Biochemist: The target is a DUF433 domain-containing protein from Sulfolobaceae, possibly just one domain of it. Its site is a patch of helices and loops, and the binder is an antibody Fv.

The target sequence is: MEWKFNTSKAKPKPGPACLVDEIEETPKLRELFSRAGIKTGHGSPAHRIVSEVIIKVFKERKLTPREIAEKYSSVPNFQEILLEIVKEASRKGELSEDLINVSTLEELEERLG

The starting heavy chain (HC) and light chain (LC) are: VH: QVQLVQSGAEVKKPGASVKVSCKASGYNFKIWDMHWVRQAPGQGLEWMGYIFPKYGRTKYNEKFRGKATMTSDTSASTAYMELSSLRSDDTAVYYCARDDIFGSALDYWGQGTTVTVSS VL: DIVMTQSPSTLSASVGDRVTITCKASQDIIYGLAWYQQKPGKAPKLLISDTDTLESGVPSRFSGSGSGTEFTLTISSLQPDDFATYFCQQDSDGSWTFGQGTKLEIK

The two are predicted to dock like this:
């Protein structure tokens, strides 16, 4: 079952376990969110961040990687969080496999072109 | 410093319209939702809707659909809310407010614009 | 729409008191709850987001808690600056809804 998404905001409706939940719960992302002081779990702030990255930057192309990083600049280590979300989404087949090894925001923007 | 500065108080007659402005500074205006909230005299807060300035995309509280029109000018970092066909019960303070990073709260508010509608 | 009902509507208290304001939702709140403080003639000020996250610059005597349909704002030791009207707010159903407000007055 897939999440239904609001096109102006990344606020997915709650539902069954989905790819966003699976990405959010990876050990590395749990650690990164914990160190940033960001709560995880279904409907949590971490869930909203993962959703917004996947939907607005990649699915809908409403925000560039730089724009979303600017929006979340108050989140500690957000650039690392962003890149890890992309990596895990790519590993799970949601994004291009070419993105698995992207290590910088600049490289990510080049790949999205 | 995030700051939202609204246009001044307005006195209008029934049937007129009013356009309230909200000038934003201290952040990237185009990628944050801008909300409008009204407060009638002695009353609570009532959400009217929001606009996403980058694409001009809006969502309205159904109560205000057809009454309120939300627009923005990204080059001026300014949001606008126009009220049409004013009635005396449109008398209120109108606030603009920016969403927080998670889109679930309003972390910065304008000072409010008093609109008075009287015959 | 989710209806937010605050209680009490008015609360009289003295400096130093512990006060609790309750907000009840007609349906489960999944995106957390926000709390605002408003003084006469001023815009609301965000105190707490996501149920229990204290906004920057807000004194630690303020705290939030709750889940599902019932949420509380607590002020552990009331100060003179805390006499104001308090509002809860939710957006779990895509419509932003405020509680009707609780006026906290000096006893």
């Amino acid at each position: 079952m897939e999440w239904k998404f609001n096109t102006s905001k990344a606020k997915p409706k709650p539902g069954p376990a989905c790819l966003v939940d699976e990405i959010e719960e990876t050990p590395k992302l749990r650690e990164l969110f914990s160190r940033a002081g960001i709560k995880t779990g279904h409907g949590s702030p971490a869930h909203r961040i993962v959703s917004e990255v996947i939907i607005k930057v990649f699915k809908e192309r409403k925000l560039t990687p730089r724009e979303i990083a600017e929006k979340y600049s108050s989140v500690p280590n957000f650039q690392e969080i962003l890149l890890e979300i992309v990596k895990e989404a790519s590993r799970k087949g949601e994004l291009s496999e070419d993105l698995i090894n992207v290590s910088t925001l600049e490289e990510l923007e080049e790949r999205l072109g | 410093q995030v700051q939202l500065v609204q246009s001044g108080a307005e006195v209008k007659k029934p049937g007129a319209s009013v356009k309230v402005s909200c000038k934003a500074s201290g952040y990237n205006f185009k990628i944050w939702d801008m909300h409008w909230v009204r407060q009638a005299p002695g009353q609570g807060l009532e959400w009217m809707g929001y606009i996403f300035p980058k694409y001009g995309r809006t969502k309205y509280n159904e109560k205000f659909r057809g009454k309120a029109t939300m627009t923005s000018d990204t080059s001026a970092s300014t949001a606008y809310m126009e009220l049409s066909s004013l009635r005396s019960d449109d008398t209120a303070v109108y606030y603009c407010a920016r969403d927080d990073i998670f889109g679930s709260a309003l972390d910065y508010w304008g000072q409010g614009t008093t609109v008075t509608v009287s015959s | 729409d989710i209806v937010m009902t605050q209680s009490p509507s008015t609360l009289s208290a003295s400096v130093g008191d512990r006060v609790t304001i309750t907000c009840k939702a007609s349906q489960d709140i999944i995106y957390g709850l926000a709390w605002y403080q408003q003084k006469p003639g001023k815009a609301p000020k965000l105190l707490i987001s996501d149920t229990d996250t204290l906004e920057s610059g807000v004194p630690s005597r303020f705290s939030g808690s709750g889940s599902g349909t019932e949420f509380t704002l607590t002020i552990s030791s009331l100060q003179p600056d805390d006499f104001a009207t308090y509002f809860c707010q939710q957006d779990s159903d895509g419509s932003w809804t405020f509680g009707q407000g609780t006026k906290l007055e000096i006893k």

How do they meet?

Structural biologist: Every structure and change in binding here is computed by a model that judges predicted interfaces, not measured. Numbering is sequential along each chain, and binder residues carry HC or LC.

The first two HC loops lie against the target's K62, L63, E67, E70 and K71. The third reaches its P45, R48, I49 and Y72, while the LC meets its K39, G43, P45 and R48.

Biochemist: What does the first step, LC Y31W in CDR-L1, do?

Structural biologist: It ranks worse, so the starting design stays. The tyrosine rests against target G43 and R48, with a backbone hydrogen bond to R48. With tryptophan the model finds no reliable arrangement of the complex, perhaps because the larger ring fits poorly.

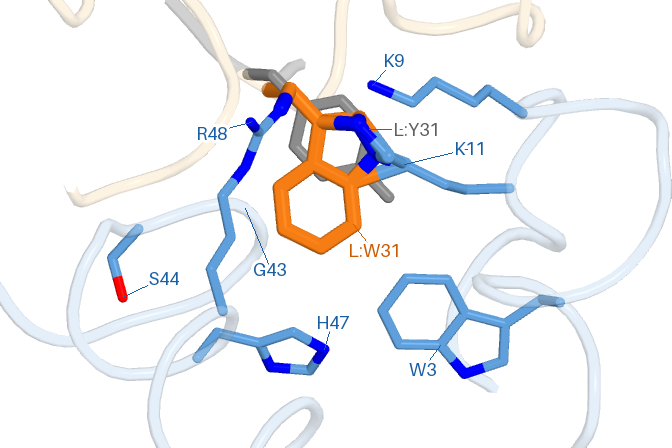
LC Y31W near target G43, H47 and R48, with the old side chain gray, the new one orange and target residues blue. Dashes in these pictures mark polar contacts in a single prediction; some don't hold up in repeat predictions, and the text doesn't count them.

Biochemist: And HC Y55F, in CDR-H2?

Structural biologist: Predicted affinity increases, making this the best design so far. Removing the hydroxyl costs a hydrogen bond to the backbone of target K62, but the ring still lies against that lysine. The binder shifts, bringing HC F52 onto K62 too and LC Y31 onto target K4. Nonpolar contact with the lysine's long carbon chain may matter more here than the hydrogen bond.

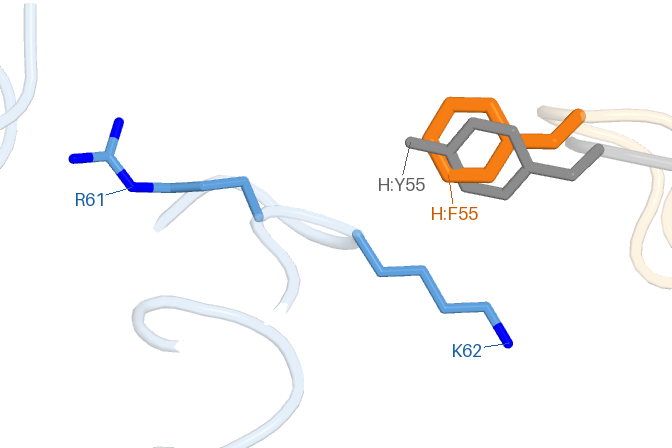
HC Y55F beside target R61 and K62.

Biochemist: What about LC I30Y, in CDR-L1?

Structural biologist: The ranking is essentially unchanged, and the substitution is not kept. Isoleucine only grazes target G43, whereas tyrosine lies against target P12, K13 and P14. But the binder moves, losing the contacts of LC Y31 and LC D91 with target K4, and a backbone hydrogen bond between LC D50 and target K39. Gains and losses seem to cancel.

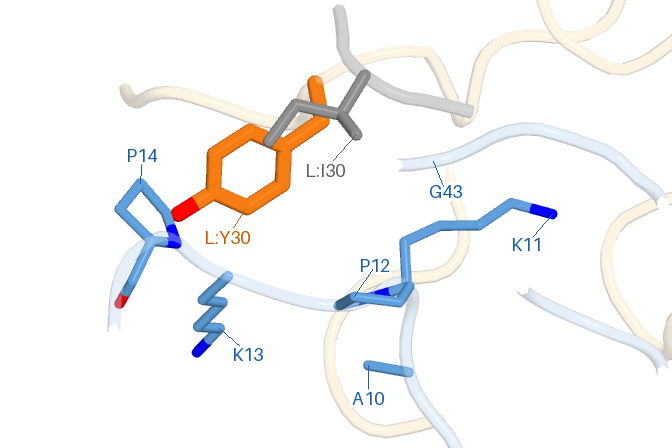
LC I30Y with target P12, K13, P14 and G43.

Biochemist: How does HC K54S, in CDR-H2, fare?

Structural biologist: It is a large predicted loss. The lysine forms a salt bridge with target E67 and a hydrogen bond to the backbone of target K62. The variant cannot be placed with confidence; serine is uncharged and probably too short to link those partners.

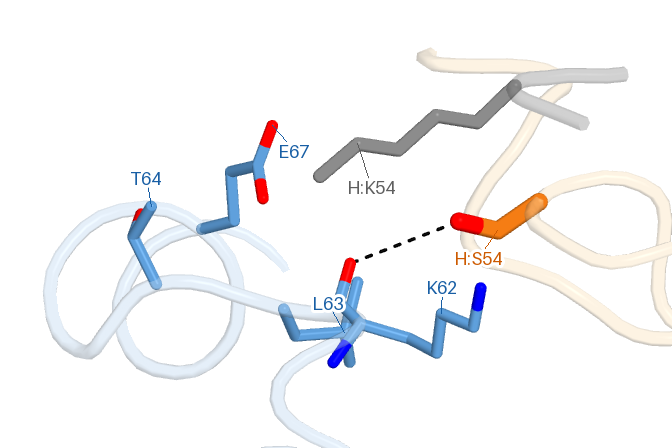
HC K54S with target K62, L63, T64 and E67.

Biochemist: What happens with HC I31W, in CDR-H1?

Structural biologist: Predicted binding is much weaker. Isoleucine sits against target L63 and E67, and tryptophan leaves the docking uncertain. Both are hydrophobic, so I suspect size or shape.

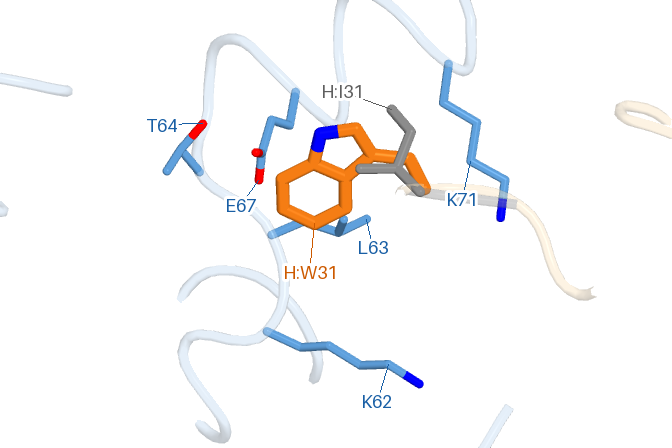
HC I31W, overlaid on the earlier design's pose, near target L63, E67 and K71.

Biochemist: And HC F102G in CDR-H3 together with LC G94M in CDR-L3?

Structural biologist: The pair ranks far worse. HC F102 nestles against target P45, R48 and I49, while LC G94 has no consistent partner. No dependable complex emerges for the variant. Stripping the ring from a partly hydrophobic patch is a plausible cause, but this step cannot separate the two substitutions.

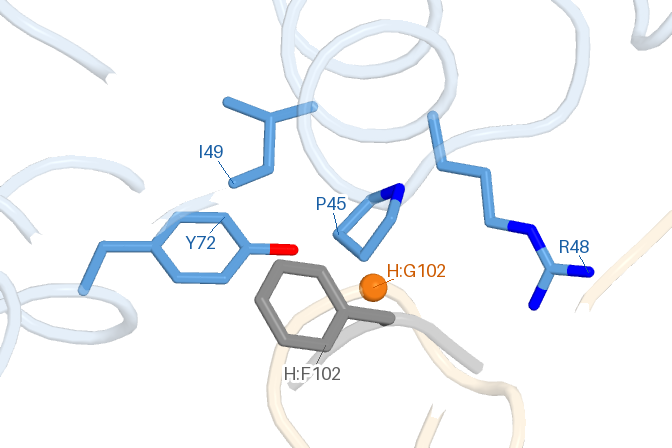
HC F102G with target P45, R48, I49 and Y72.

Biochemist: What does HC F52Y do in CDR-H2?

Structural biologist: Predicted affinity decreases sharply. Phenylalanine leans on target K62, and with tyrosine the binder's position is unresolved. The added hydroxyl may lack room or a hydrogen-bond partner.

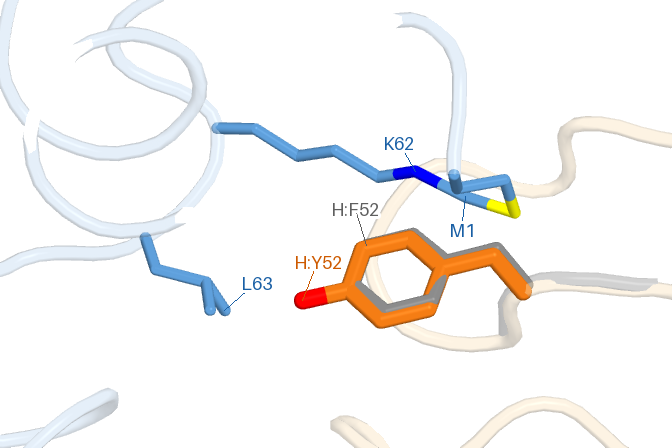
HC F52Y, overlaid on the earlier design's pose, near target M1, K62 and L63.

Biochemist: How about HC I31T?

Structural biologist: That brings a large predicted loss. The model no longer settles on a binding mode. Threonine is branched like isoleucine but smaller and polar, so it probably makes a poorer neighbor for target L63.

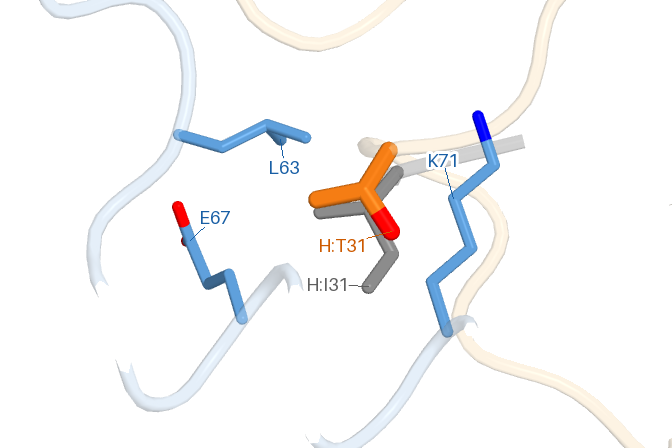
HC I31T with target L63, E67 and K71.

Biochemist: And HC K54W?

Structural biologist: It ranks far worse. There is no trustworthy structure to inspect, but tryptophan cannot replace the salt bridge to target E67, which suggests that bulk is no substitute for charge.

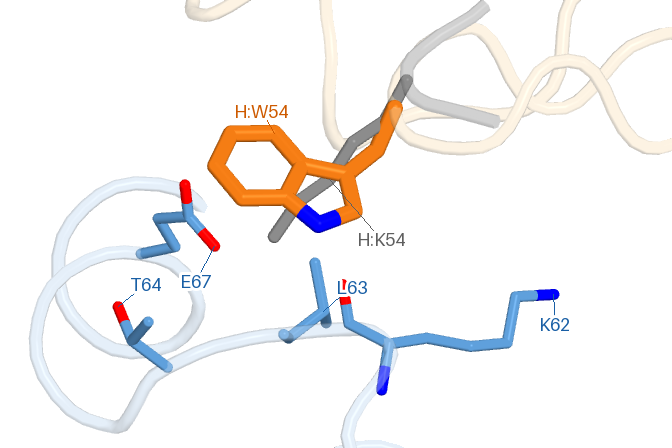
HC K54W near target K62 and E67.

Biochemist: What comes of HC S104Q, in CDR-H3?

Structural biologist: Predicted binding is weaker. Serine hydrogen-bonds to target R48, whereas the longer glutamine merely rests against it. The binder also shifts, and target K4 loses its packing with LC Y31 and its salt bridge with LC D91. Any of these changes could contribute.

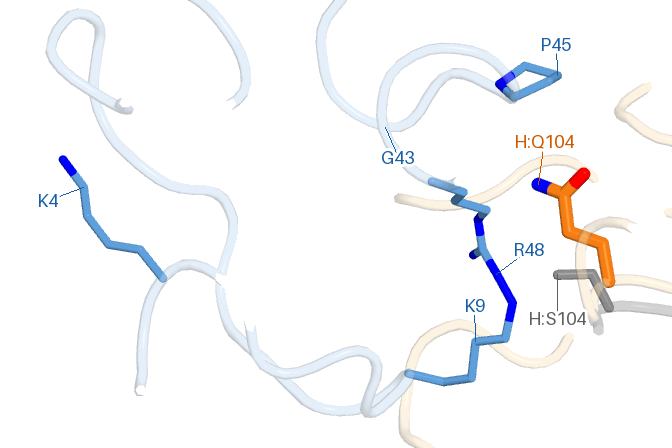
HC S104Q with target K4, P45 and R48.

Biochemist: And next door, HC G103Q?

Structural biologist: The predicted loss is large. Glycine makes a backbone hydrogen bond to target K4, and the variant has no clear placement. The loop may need glycine's flexibility, or lack space for a side chain.

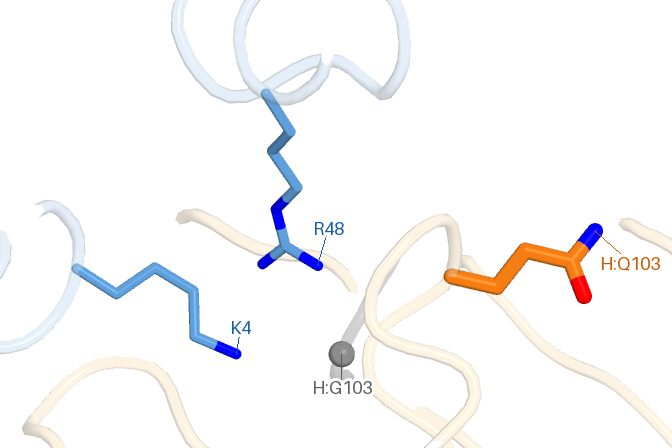
HC G103Q, overlaid on the earlier design's pose, near target K4 and R48.

Biochemist: What about HC W32Y, in CDR-H1?

Structural biologist: It ranks far worse, so the best design so far still carries only HC Y55F. Tryptophan lies against target K71, and with tyrosine the modelled complex is unreliable. The smaller ring may cover that lysine less well in this design.

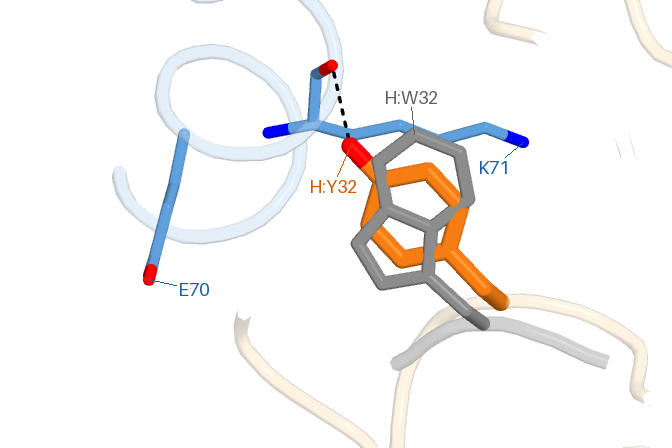
HC W32Y beside target E70 and K71.

Biochemist: What does HC R57D, a charge reversal in CDR-H2, do?

Structural biologist: It gives a predicted gain and is carried forward. Arginine forms a salt bridge with target E2 but sits near the positive charge of target K62. Aspartate pairs with K62 instead, and turning repulsion into attraction likely helps. The binder also moves, with LC Y31 and LC D91 trading target K4 for target K11.

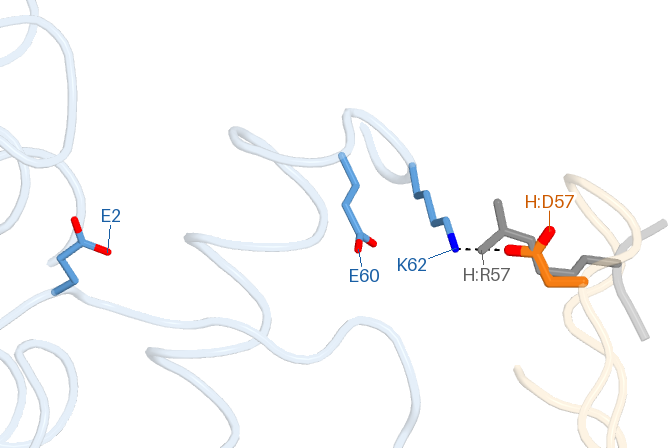
HC R57D with target E2, E60 and K62.

Biochemist: How does HC F102Y compare with that design?

Structural biologist: Predicted affinity stays about level, so phenylalanine remains. Either ring contacts target P45 and I49, and the backbone hydrogen bond to target R48 persists. The hydroxyl seems tolerated, and HC S104 loses its hydrogen bond to R48 at no evident net cost.

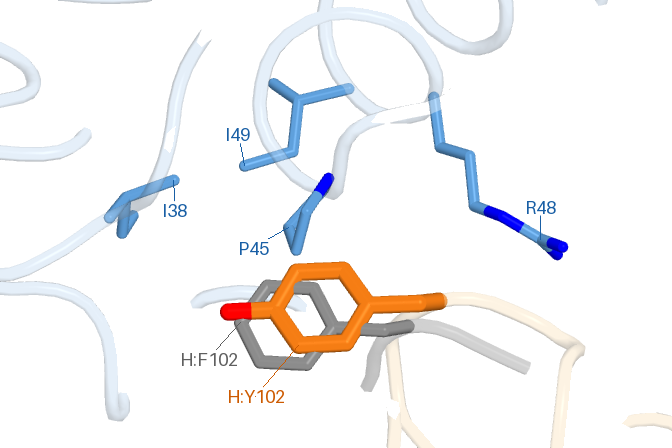
HC F102Y with target I38, P45, R48 and I49.

Biochemist: And HC K54L?

Structural biologist: Predicted affinity decreases steeply. The docking is again uncertain. Leucine's side chain can neither pair with target E67 nor hydrogen-bond to target K62. Small, aromatic and aliphatic replacements all lose, pointing to a need for lysine's long reach and charged tip.

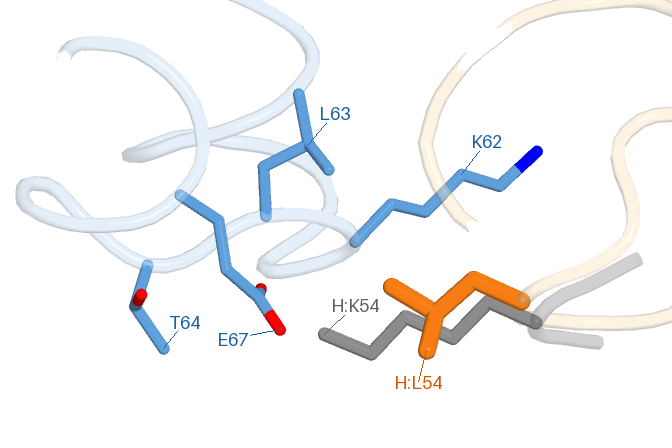
HC K54L beside target K62 and E67.

Biochemist: What happens with HC D33F, in CDR-H1?

Structural biologist: The design ranks far worse. Aspartate forms a salt bridge with target K9, while phenylalanine only brushes target K56. HC F102 gains contact with target Y72, apparently too little to offset losing the charge.

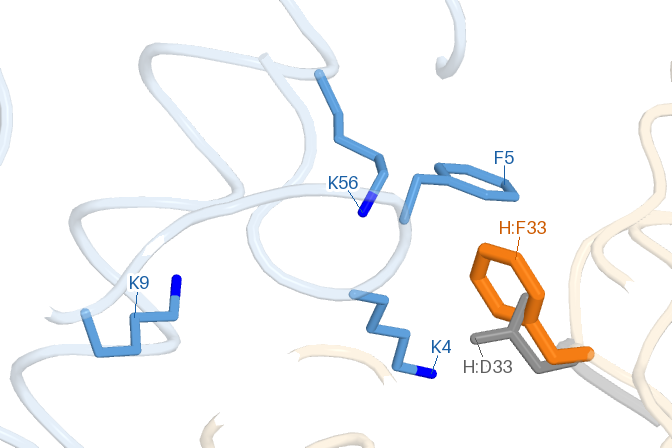
HC D33F with target K4, F5, K9 and K56.

Biochemist: What about HC I31H?

Structural biologist: Predicted binding is far weaker. Histidine puts a polar ring where isoleucine meets target L63 and E67, and no convincing complex results. Taken with tryptophan and threonine, this suggests that both aliphatic character and size matter here.

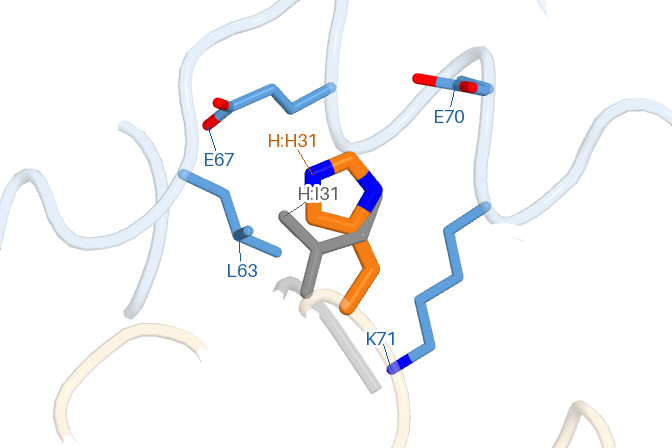
HC I31H near target L63, E67, E70 and K71.

Biochemist: And HC W32Y together with LC I29L, in CDR-L1?

Structural biologist: The pair ranks better, and both are kept. Tyrosine lies against target K71 as tryptophan does, and neither residue at LC 29 has a lasting target contact. The binder resettles: HC I101 gains packing and a backbone hydrogen bond with K71, and HC F102 reaches target Y72. The hydrogen bond from HC S104 to target R48 goes, as do the LC contacts with target K11.

HC W32Y alone is a large predicted loss in the earlier design, which lacks both LC I29L and HC R57D. Its effect seems to depend on context, but the contacts do not reveal which difference matters.

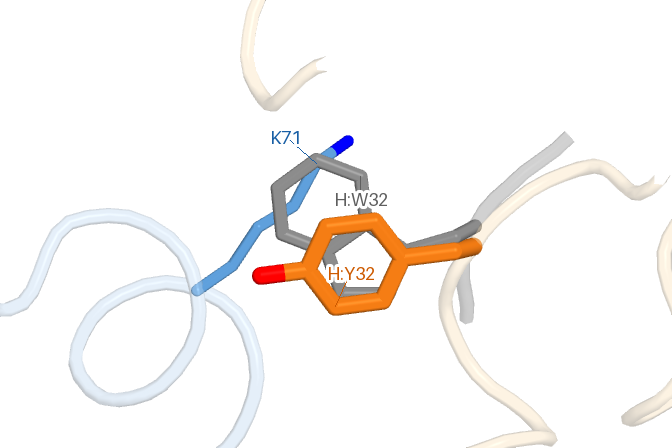
HC W32Y beside target K71.

Biochemist: Which design is best overall?

Structural biologist: The one carrying HC W32Y, HC Y55F, HC R57D and LC I29L. It ranks far better than the start, and its interface is predicted with confidence.

Its sequence is: VH: QVQLVQSGAEVKKPGASVKVSCKASGYNFKIYDMHWVRQAPGQGLEWMGYIFPKFGDTKYNEKFRGKATMTSDTSASTAYMELSSLRSDDTAVYYCARDDIFGSALDYWGQGTTVTVSS VL: DIVMTQSPSTLSASVGDRVTITCKASQDLIYGLAWYQQKPGKAPKLLISDTDTLESGVPSRFSGSGSGTEFTLTISSLQPDDFATYFCQQDSDGSWTFGQGTKLEIK

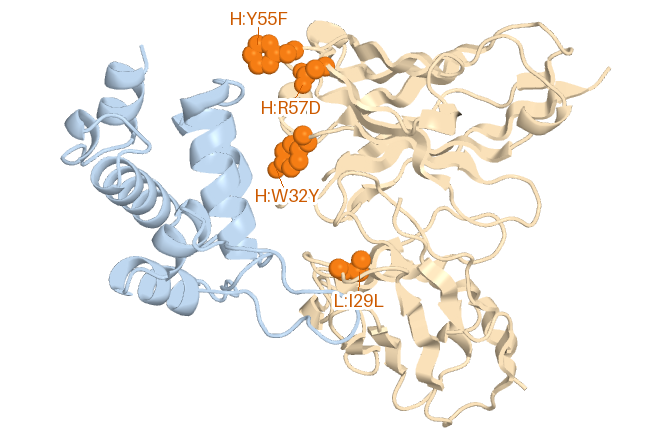
The whole final complex, with the target pale blue, the binder pale orange and side chains that differ from the start as orange spheres.

Biochemist: So what does this target want from a binder?

Structural biologist: The predictions favor complementary charges beside closely fitted nonpolar side chains. Around target K62, that means phenylalanines at HC 52 and HC 55 and an acid at HC 57. Target E67 calls for lysine at HC 54, and target L63 for isoleucine at HC 31. Target K71 takes an aromatic ring at HC 32, with the better choice depending on the rest of the design.

In CDR-H3, they favor phenylalanine or tyrosine at HC 102 against target P45 and I49, followed by the small HC G103 and HC S104 beside target R48.

Other modelled contacts are untested by substitution: HC N28 with target E70, HC K30 with target E67, HC I101 with target K71 and Y72, LC D50 and LC D52 with target K39, and LC D91 with target R48.

The predictions argue against removing the charge at HC 54 or HC 33, placing a positive charge at HC 57, or adding bulk at LC 31, HC 31, HC 103 or HC 104. They also disfavor a hydroxyl on either ring that meets target K62, even where it offers a hydrogen bond.